Mutating an antibody Fv against a HEPN domain-containing protein

The binder, an antibody Fv, covers a mostly helical surface of a HEPN domain-containing protein. Stretches from near both ends of the target chain meet here, setting alanines and leucines among polar and charged side chains. All structures and outcomes below are computed, and none has been confirmed by experiment.

Target sequence: MASKELNAAQHAQTAQDFLTASDREFAAGDHLQGSEKLYGAATQAIIALCQQRGWRYKSHRAMQQAVTALAREYDDPFIVSGYDSAQRFHENFFHDNLEDYEIEASRPAVHQFVARLLDILDGGQSGG

Starting design: VH: EVQLVQSGAEVKKPGSSVKVSCKASGGTFRDYIISWVRQAPGQGLEWMGGIIPKNGTTNYAQKFQGRVTITADESTSTAYMELSSLRSEDTAVYYCARRPLFLYEYDIPSVSWGQGTLVTVSS VL: NFMLTQPHSVSESPGKTVTISCTRSSGILLRLNLYWYQQRPGSAPTTVIYRGSFRPSGVPDRFSGSIDSSSNSASLTISGLKTEDEADYYCQSAGLYWSLGVFGGGTKLTVL

The two are predicted to dock like this:
């Protein structure tokens, strides 16, 4: 019996749950956990869309290709820049390299990225 | 606390148009979605459409496409809903509601509702 | 295009617990897109749950919201029912950019 993978709906819900968890972690002063939750939210949203679309998602290259493809499809270059912001939070989890003002300036971009992708997921229902 | 104040009740003839205003006091407008919802007598809530005042993006329910126009003036924190080609079945209370964009607000307020505007369409 | 289906009415005695369901017909019912409104006769709606489980200031903690992903449905749970809870209750699913804001048909709660 193959390992059970989460489906697109479960990944989408996890993305939103990670946004909530990130806000909780930042409010508690745990900037590194908050940062990793933001990155996790972004990757969960990408995975949900990739699963819905039948796209590859199990490598950094696959996720970057998905983000680029979505930005082209919707003519929305902020999809790429939102993902870049999420990757900065991933780096911050490992290196503690973002100042407070950088964190506060960039958190909204990741929230917007996740919201944008999940809106696409909701409106992108395919036949069959 | 933000209050949404709507324009007063209107009586309209069939075939005419109505424009209802919704002004937010005591808060930012640009980082919210302003929605318009109507309720015919004895009926449930019916979403008509919404606008993101920050960039003017609108979304309309299919039922109202072509008859409704939603606009916003960010400088006055006022949104407008115009419904054209009025019919008697458009008689309803029209509500505006303000809810946060998911774009980000640390002090996330809940959804605020206007007091409602009765529009009566009669010959 | 999707629908949100609510029971037409529910009733329960004071002090008891009631659950009002809201089932999405197709697509994904996401927690942060989910809202619940209370409307008393002759009044504008007021928000009792936003973003799936948060309560506005002034809404008692006996109101709670939840989602069951397996049934693609949400629930508004009201414990310790009071007679003032008698009202119509609407769920709504709404996204941020271009997702449609869809209301459920409403549920009349009667407190016996």

Binder residues carry the prefix VH or VL, and unprefixed residues belong to the target. Numbering runs sequentially along each chain rather than by an antibody scheme. Each mutant is made from the current lead, the best design so far, and compared with it.

1. Computationally, the binder carrying VL L29Q binds less favorably than the current lead. This CDR-L1 leucine only grazes Q13, so its contacts do not explain the loss, and the mutant cannot be placed reliably on the target. The leucine may help shape its loop, and it stays.

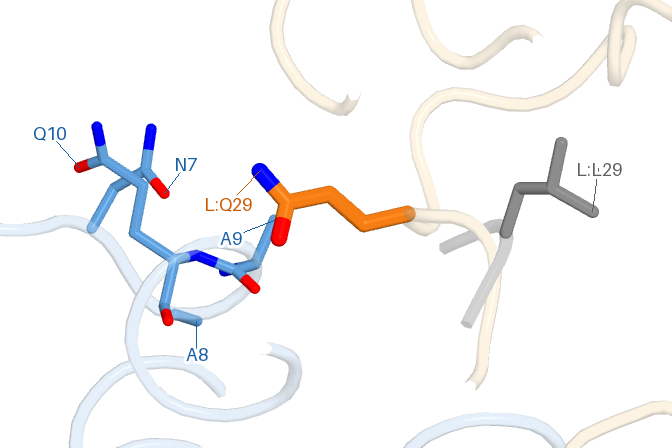
VL L29Q laid onto the earlier pose near A9 and Q10, with the old side chain gray, the new one orange and target residues blue. These views use one predicted model apiece and draw its polar contacts as dashes; a bond that most other predictions lack is treated as absent in the text.

2. VL G27S with VL R31N is predicted to render the binder less potent at binding. VL G27 has no steady target contact, whereas VL R31 forms a salt bridge with D17, rests against Q13 and makes backbone hydrogen bonds to Q13 and Q16. Losing the positive charge is a plausible cause, but the mutant's pose is uncertain and neither mutation is tested alone. Both are dropped.

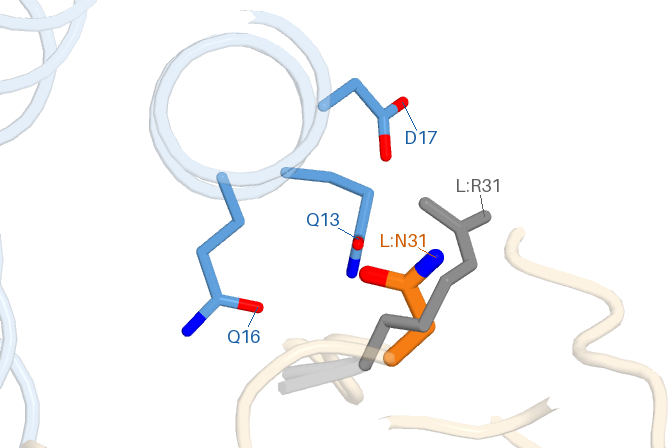
VL R31N laid onto the earlier pose, with Q13, Q16 and D17.

3. With VL L30W, the binder is expected to bind less tightly. The leucine nestles among A12, Q13, Q16 and L118, bridging both stretches of the target. Tryptophan may be too bulky for that space, although no dependable pose shows where it goes. The leucine stays.

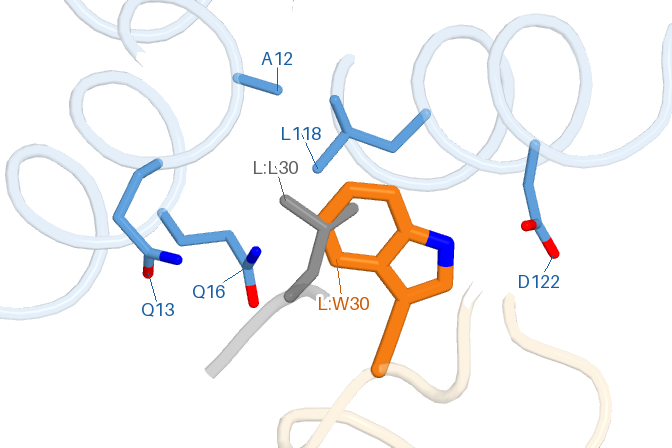
VL L30W with A12, Q13, Q16, L118 and D122.

4. Once VL L30I and VL L96V are introduced, the Fv becomes a weaker binder in the prediction. VL L96, in CDR-L3, hydrogen-bonds to D119 through its backbone. Both replacements branch closer to the backbone than leucine does, which could disturb that bond or the packing around VL L30. The new contacts are unclear and the two effects cannot be separated. Neither mutation is kept.

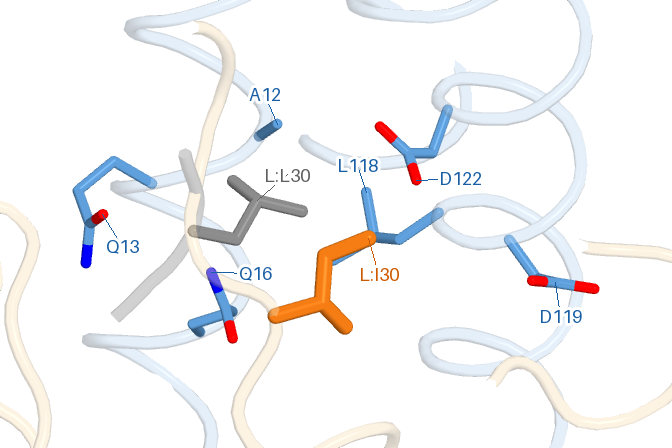
VL L30I with A12, Q13, Q16 and L118.

5. The sequence containing VH F102Y is predicted to bind more tightly. This CDR-H3 phenylalanine only brushes Q112, while tyrosine packs against both P108 and Q112. An aromatic ring with a polar tip seems to suit this partly polar patch. The mutant becomes the current lead.

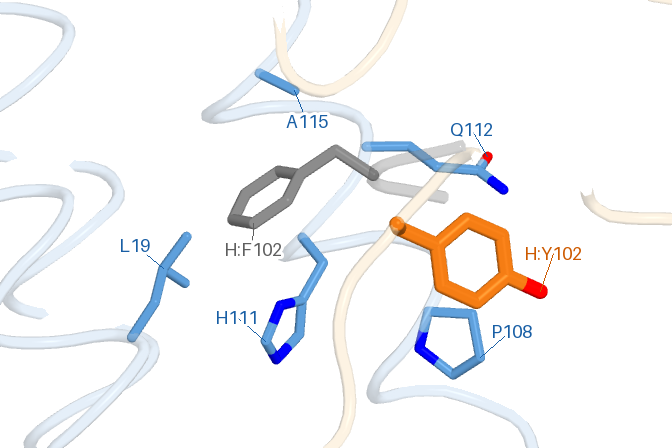
VH F102Y with P108, H111 and Q112.

6. VH E105I, when placed in the current lead, leaves predicted binding about where it was. This CDR-H3 glutamate makes only glancing contact with D23, and isoleucine finds no steady partner, so little seems lost or gained in this pose. The current lead is unchanged.

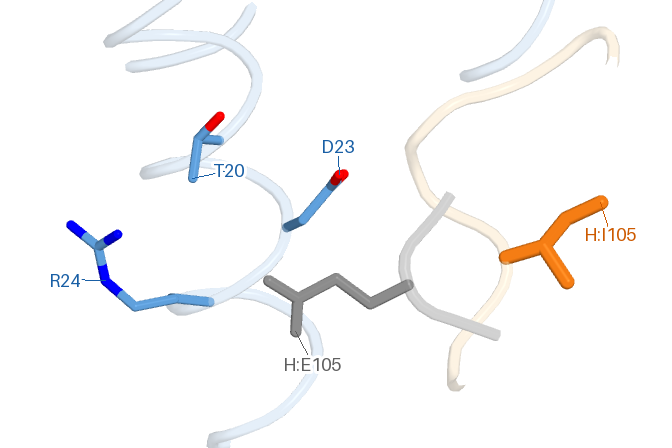
VH E105I with T20, D23 and R24.

7. Computationally, the binder carrying VL R31S binds far less favorably than the current lead. No trustworthy pose emerges, but short, neutral serine cannot reproduce arginine's salt bridge to D17 and probably gives up the packing on Q13 too. This single mutation supports the suspicion raised by mutant 2, and the arginine stays.

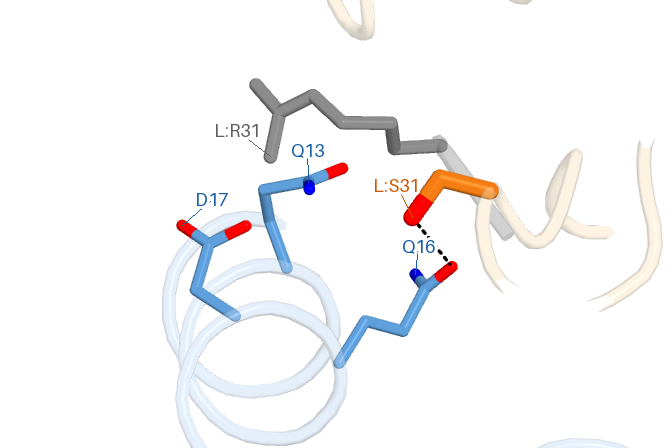
VL R31S with Q13, Q16 and D17.

8. VL L30D is predicted to render the binder far less potent at binding. Its placement is uncertain, but in the old pose aspartate would press a charge against nonpolar A12 and L118. Stripping water from a carboxylate is costly without a compensating partner, which may explain the large loss. The leucine is retained.

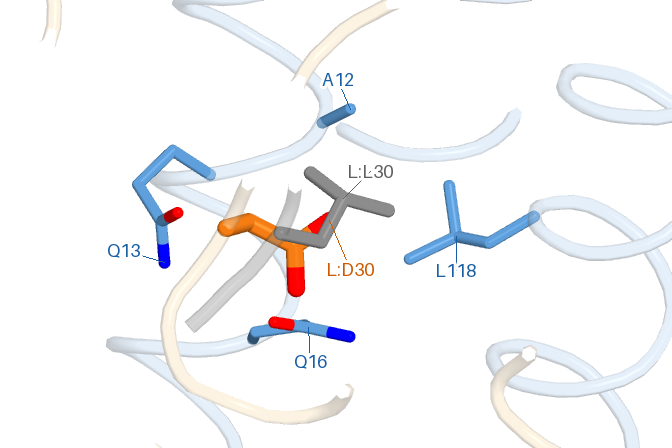
VL L30D laid onto the earlier pose, with A12, Q13, Q16 and L118.

9. With VH Y106Q, the binder is expected to bind about as tightly as before. This CDR-H3 tyrosine only skims the target's E104 and R107, and glutamine makes no lasting contact. The position appears peripheral in this pose, and the current lead keeps its tyrosine.

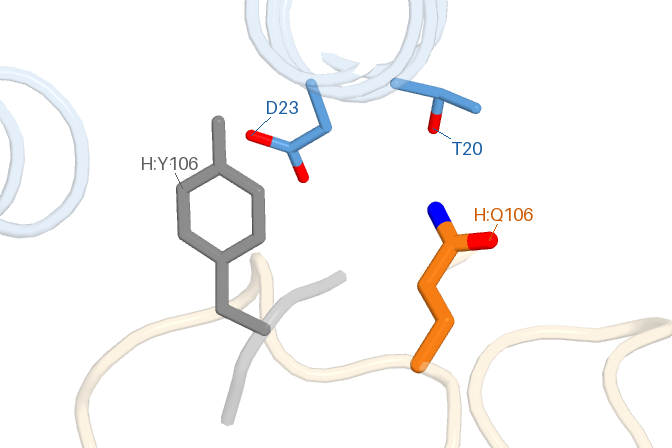
VH Y106Q near T20 and D23, with the old binder laid onto the new pose.

10. Once VH K54F is introduced, the Fv is modelled as a far weaker binder, with no well-defined pose. This CDR-H2 lysine scarcely reaches Q112, too little contact to explain so large a loss. A hydrophobic ring might disturb the neighboring loops, but that is conjecture. The mutation is dropped.

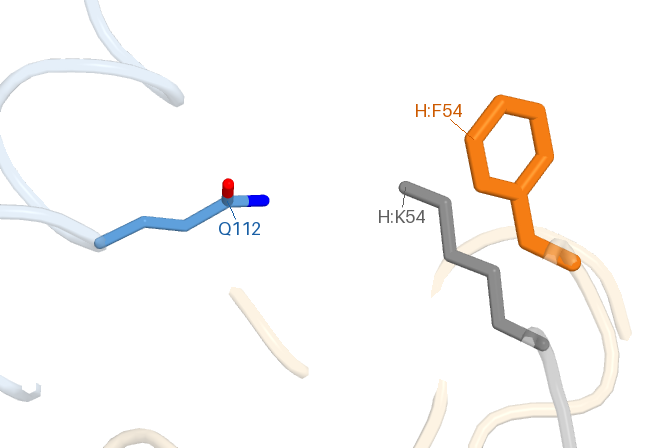
VH K54F with Q112.

11. The sequence containing VL G27T and VL Y97N is predicted to bind far more loosely. In the current lead, VL G27 just grazes Q125, while VL Y97 in CDR-L3 lies across Q112, A115 and R116. Asparagine offers much less packing surface, making it the likelier cause, though threonine could also strain CDR-L1. The mutant has no reliable pose, neither effect is isolated, and both mutations are discarded.

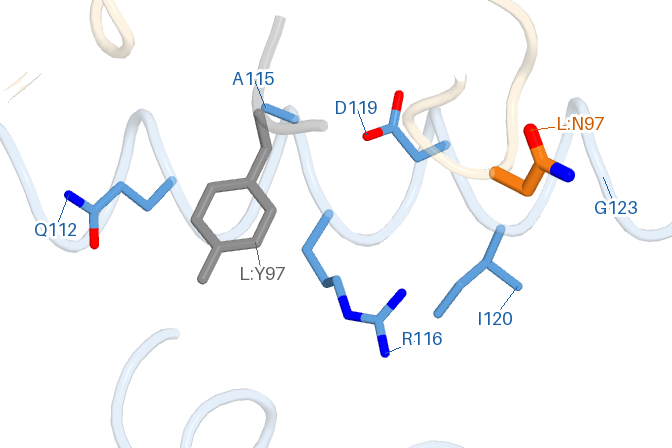
VL Y97N laid onto the earlier pose, with Q112, A115, R116 and D119.

12. VL R31P, when placed in the current lead, shifts predicted binding sharply for the worse. Like asparagine and serine, proline lacks the charge that pairs with D17. It also restricts the backbone and has no amide hydrogen, so the bonds to Q13 and Q16 may suffer, although the pose is too uncertain to tell. The arginine stays.

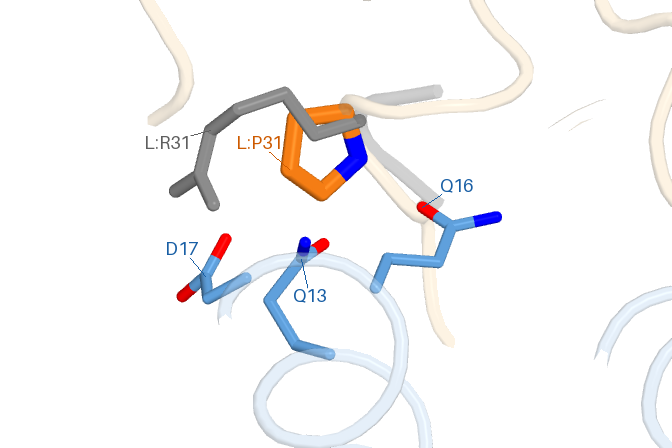
VL R31P laid onto the earlier pose, with Q13, Q16 and D17.

13. Computationally, the binder carrying VL N33G and VL S99P binds far more favorably than the current lead. Glycine gives up the asparagine's hydrogen bond to Q16, and VL position 99 has no steady target contact before or after, but the pose shifts. VL I28 gains a backbone hydrogen bond to D122, and VL R31 gains hydrogen bonds to T20 and the backbone of Q16. Meanwhile VL R31 lets go of Q13, and VL L30 of A12. Flexible glycine in CDR-L1 and rigid proline in CDR-L3 may let the loops settle differently, though neither can be credited alone. Both are carried forward.

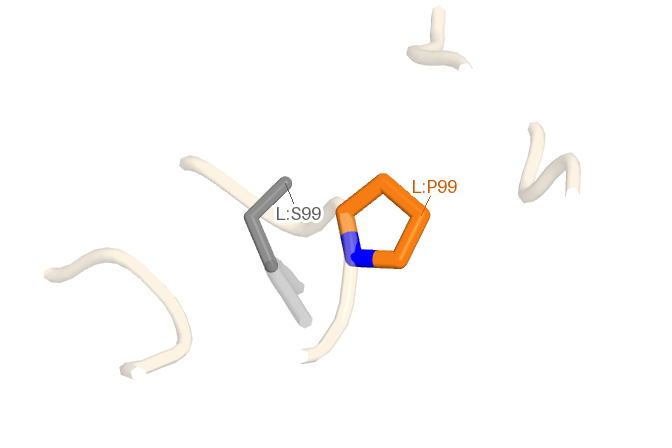
VL S99P, with no target residue close enough to be drawn.

14. VH E105I, tried again in this new lead, is predicted to render the binder more potent at binding. The glutamate now has no steady contact, whereas isoleucine packs against T20 and makes a backbone hydrogen bond to D23. Nearby, VH L103 gains packing on L19 and A115 and a backbone hydrogen bond to H111, while VH Y104 leaves P108 and VL W98 leaves Q125. Removing a negative charge may help CDR-H3 approach D23, but given the neutral result of mutant 6, the benefit apparently depends on the shifted pose. The mutation is kept.

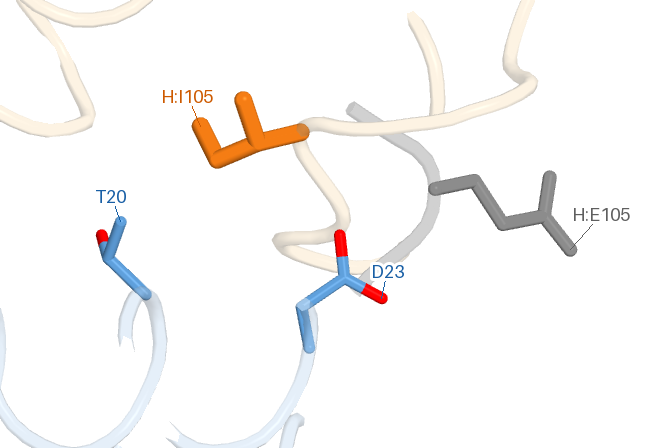
VH E105I near T20 and D23, with the old binder laid onto the new pose.

The best design overall is mutant 14, which carries VH F102Y, VH E105I, VL N33G and VL S99P. Its interface is modelled with confidence, and it is predicted to bind far better than the start.

Final design: VH: EVQLVQSGAEVKKPGSSVKVSCKASGGTFRDYIISWVRQAPGQGLEWMGGIIPKNGTTNYAQKFQGRVTITADESTSTAYMELSSLRSEDTAVYYCARRPLYLYIYDIPSVSWGQGTLVTVSS VL: NFMLTQPHSVSESPGKTVTISCTRSSGILLRLGLYWYQQRPGSAPTTVIYRGSFRPSGVPDRFSGSIDSSSNSASLTISGLKTEDEADYYCQSAGLYWPLGVFGGGTKLTVL

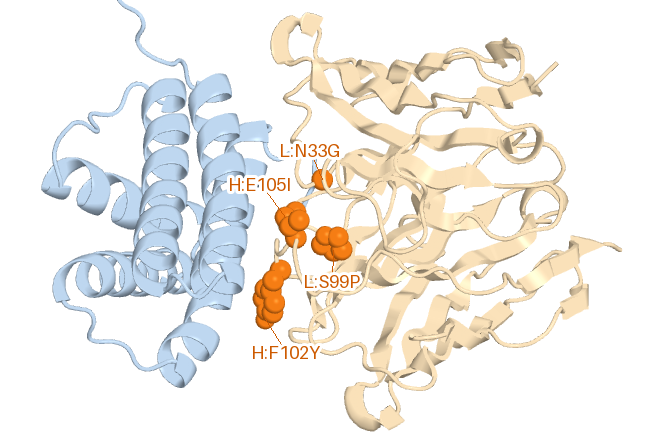
The whole final complex, with the target pale blue, the binder pale orange and the side chains that differ from the start as orange spheres.

For this target, the predictions favor an interface carried by CDR-L1, CDR-L3 and CDR-H3. In CDR-L1, they prefer a medium-sized hydrophobic side chain, leucine, at VL 30 against Q16 and L118, and a long, positive arginine at VL 31 reaching D17 and T20. VL R24 also pairs with D122, though no mutant tests it. In CDR-L3, the backbone of VL 96 to 98 hydrogen-bonds to D119, and an aromatic ring at VL 97 probably helps by covering Q112, A115 and R116. In CDR-H3, they favor tyrosine at VH 102 against P108 and Q112 and, once VL G33 and VL P99 are both present, nonpolar isoleucine at VH 105 against T20.

The predictions disfavor a negative charge or a bulky ring at VL 30 and every tested replacement of VL R31. They also favor keeping VL L29 and VH K54, a reminder that a residue with little target contact is not necessarily free to change.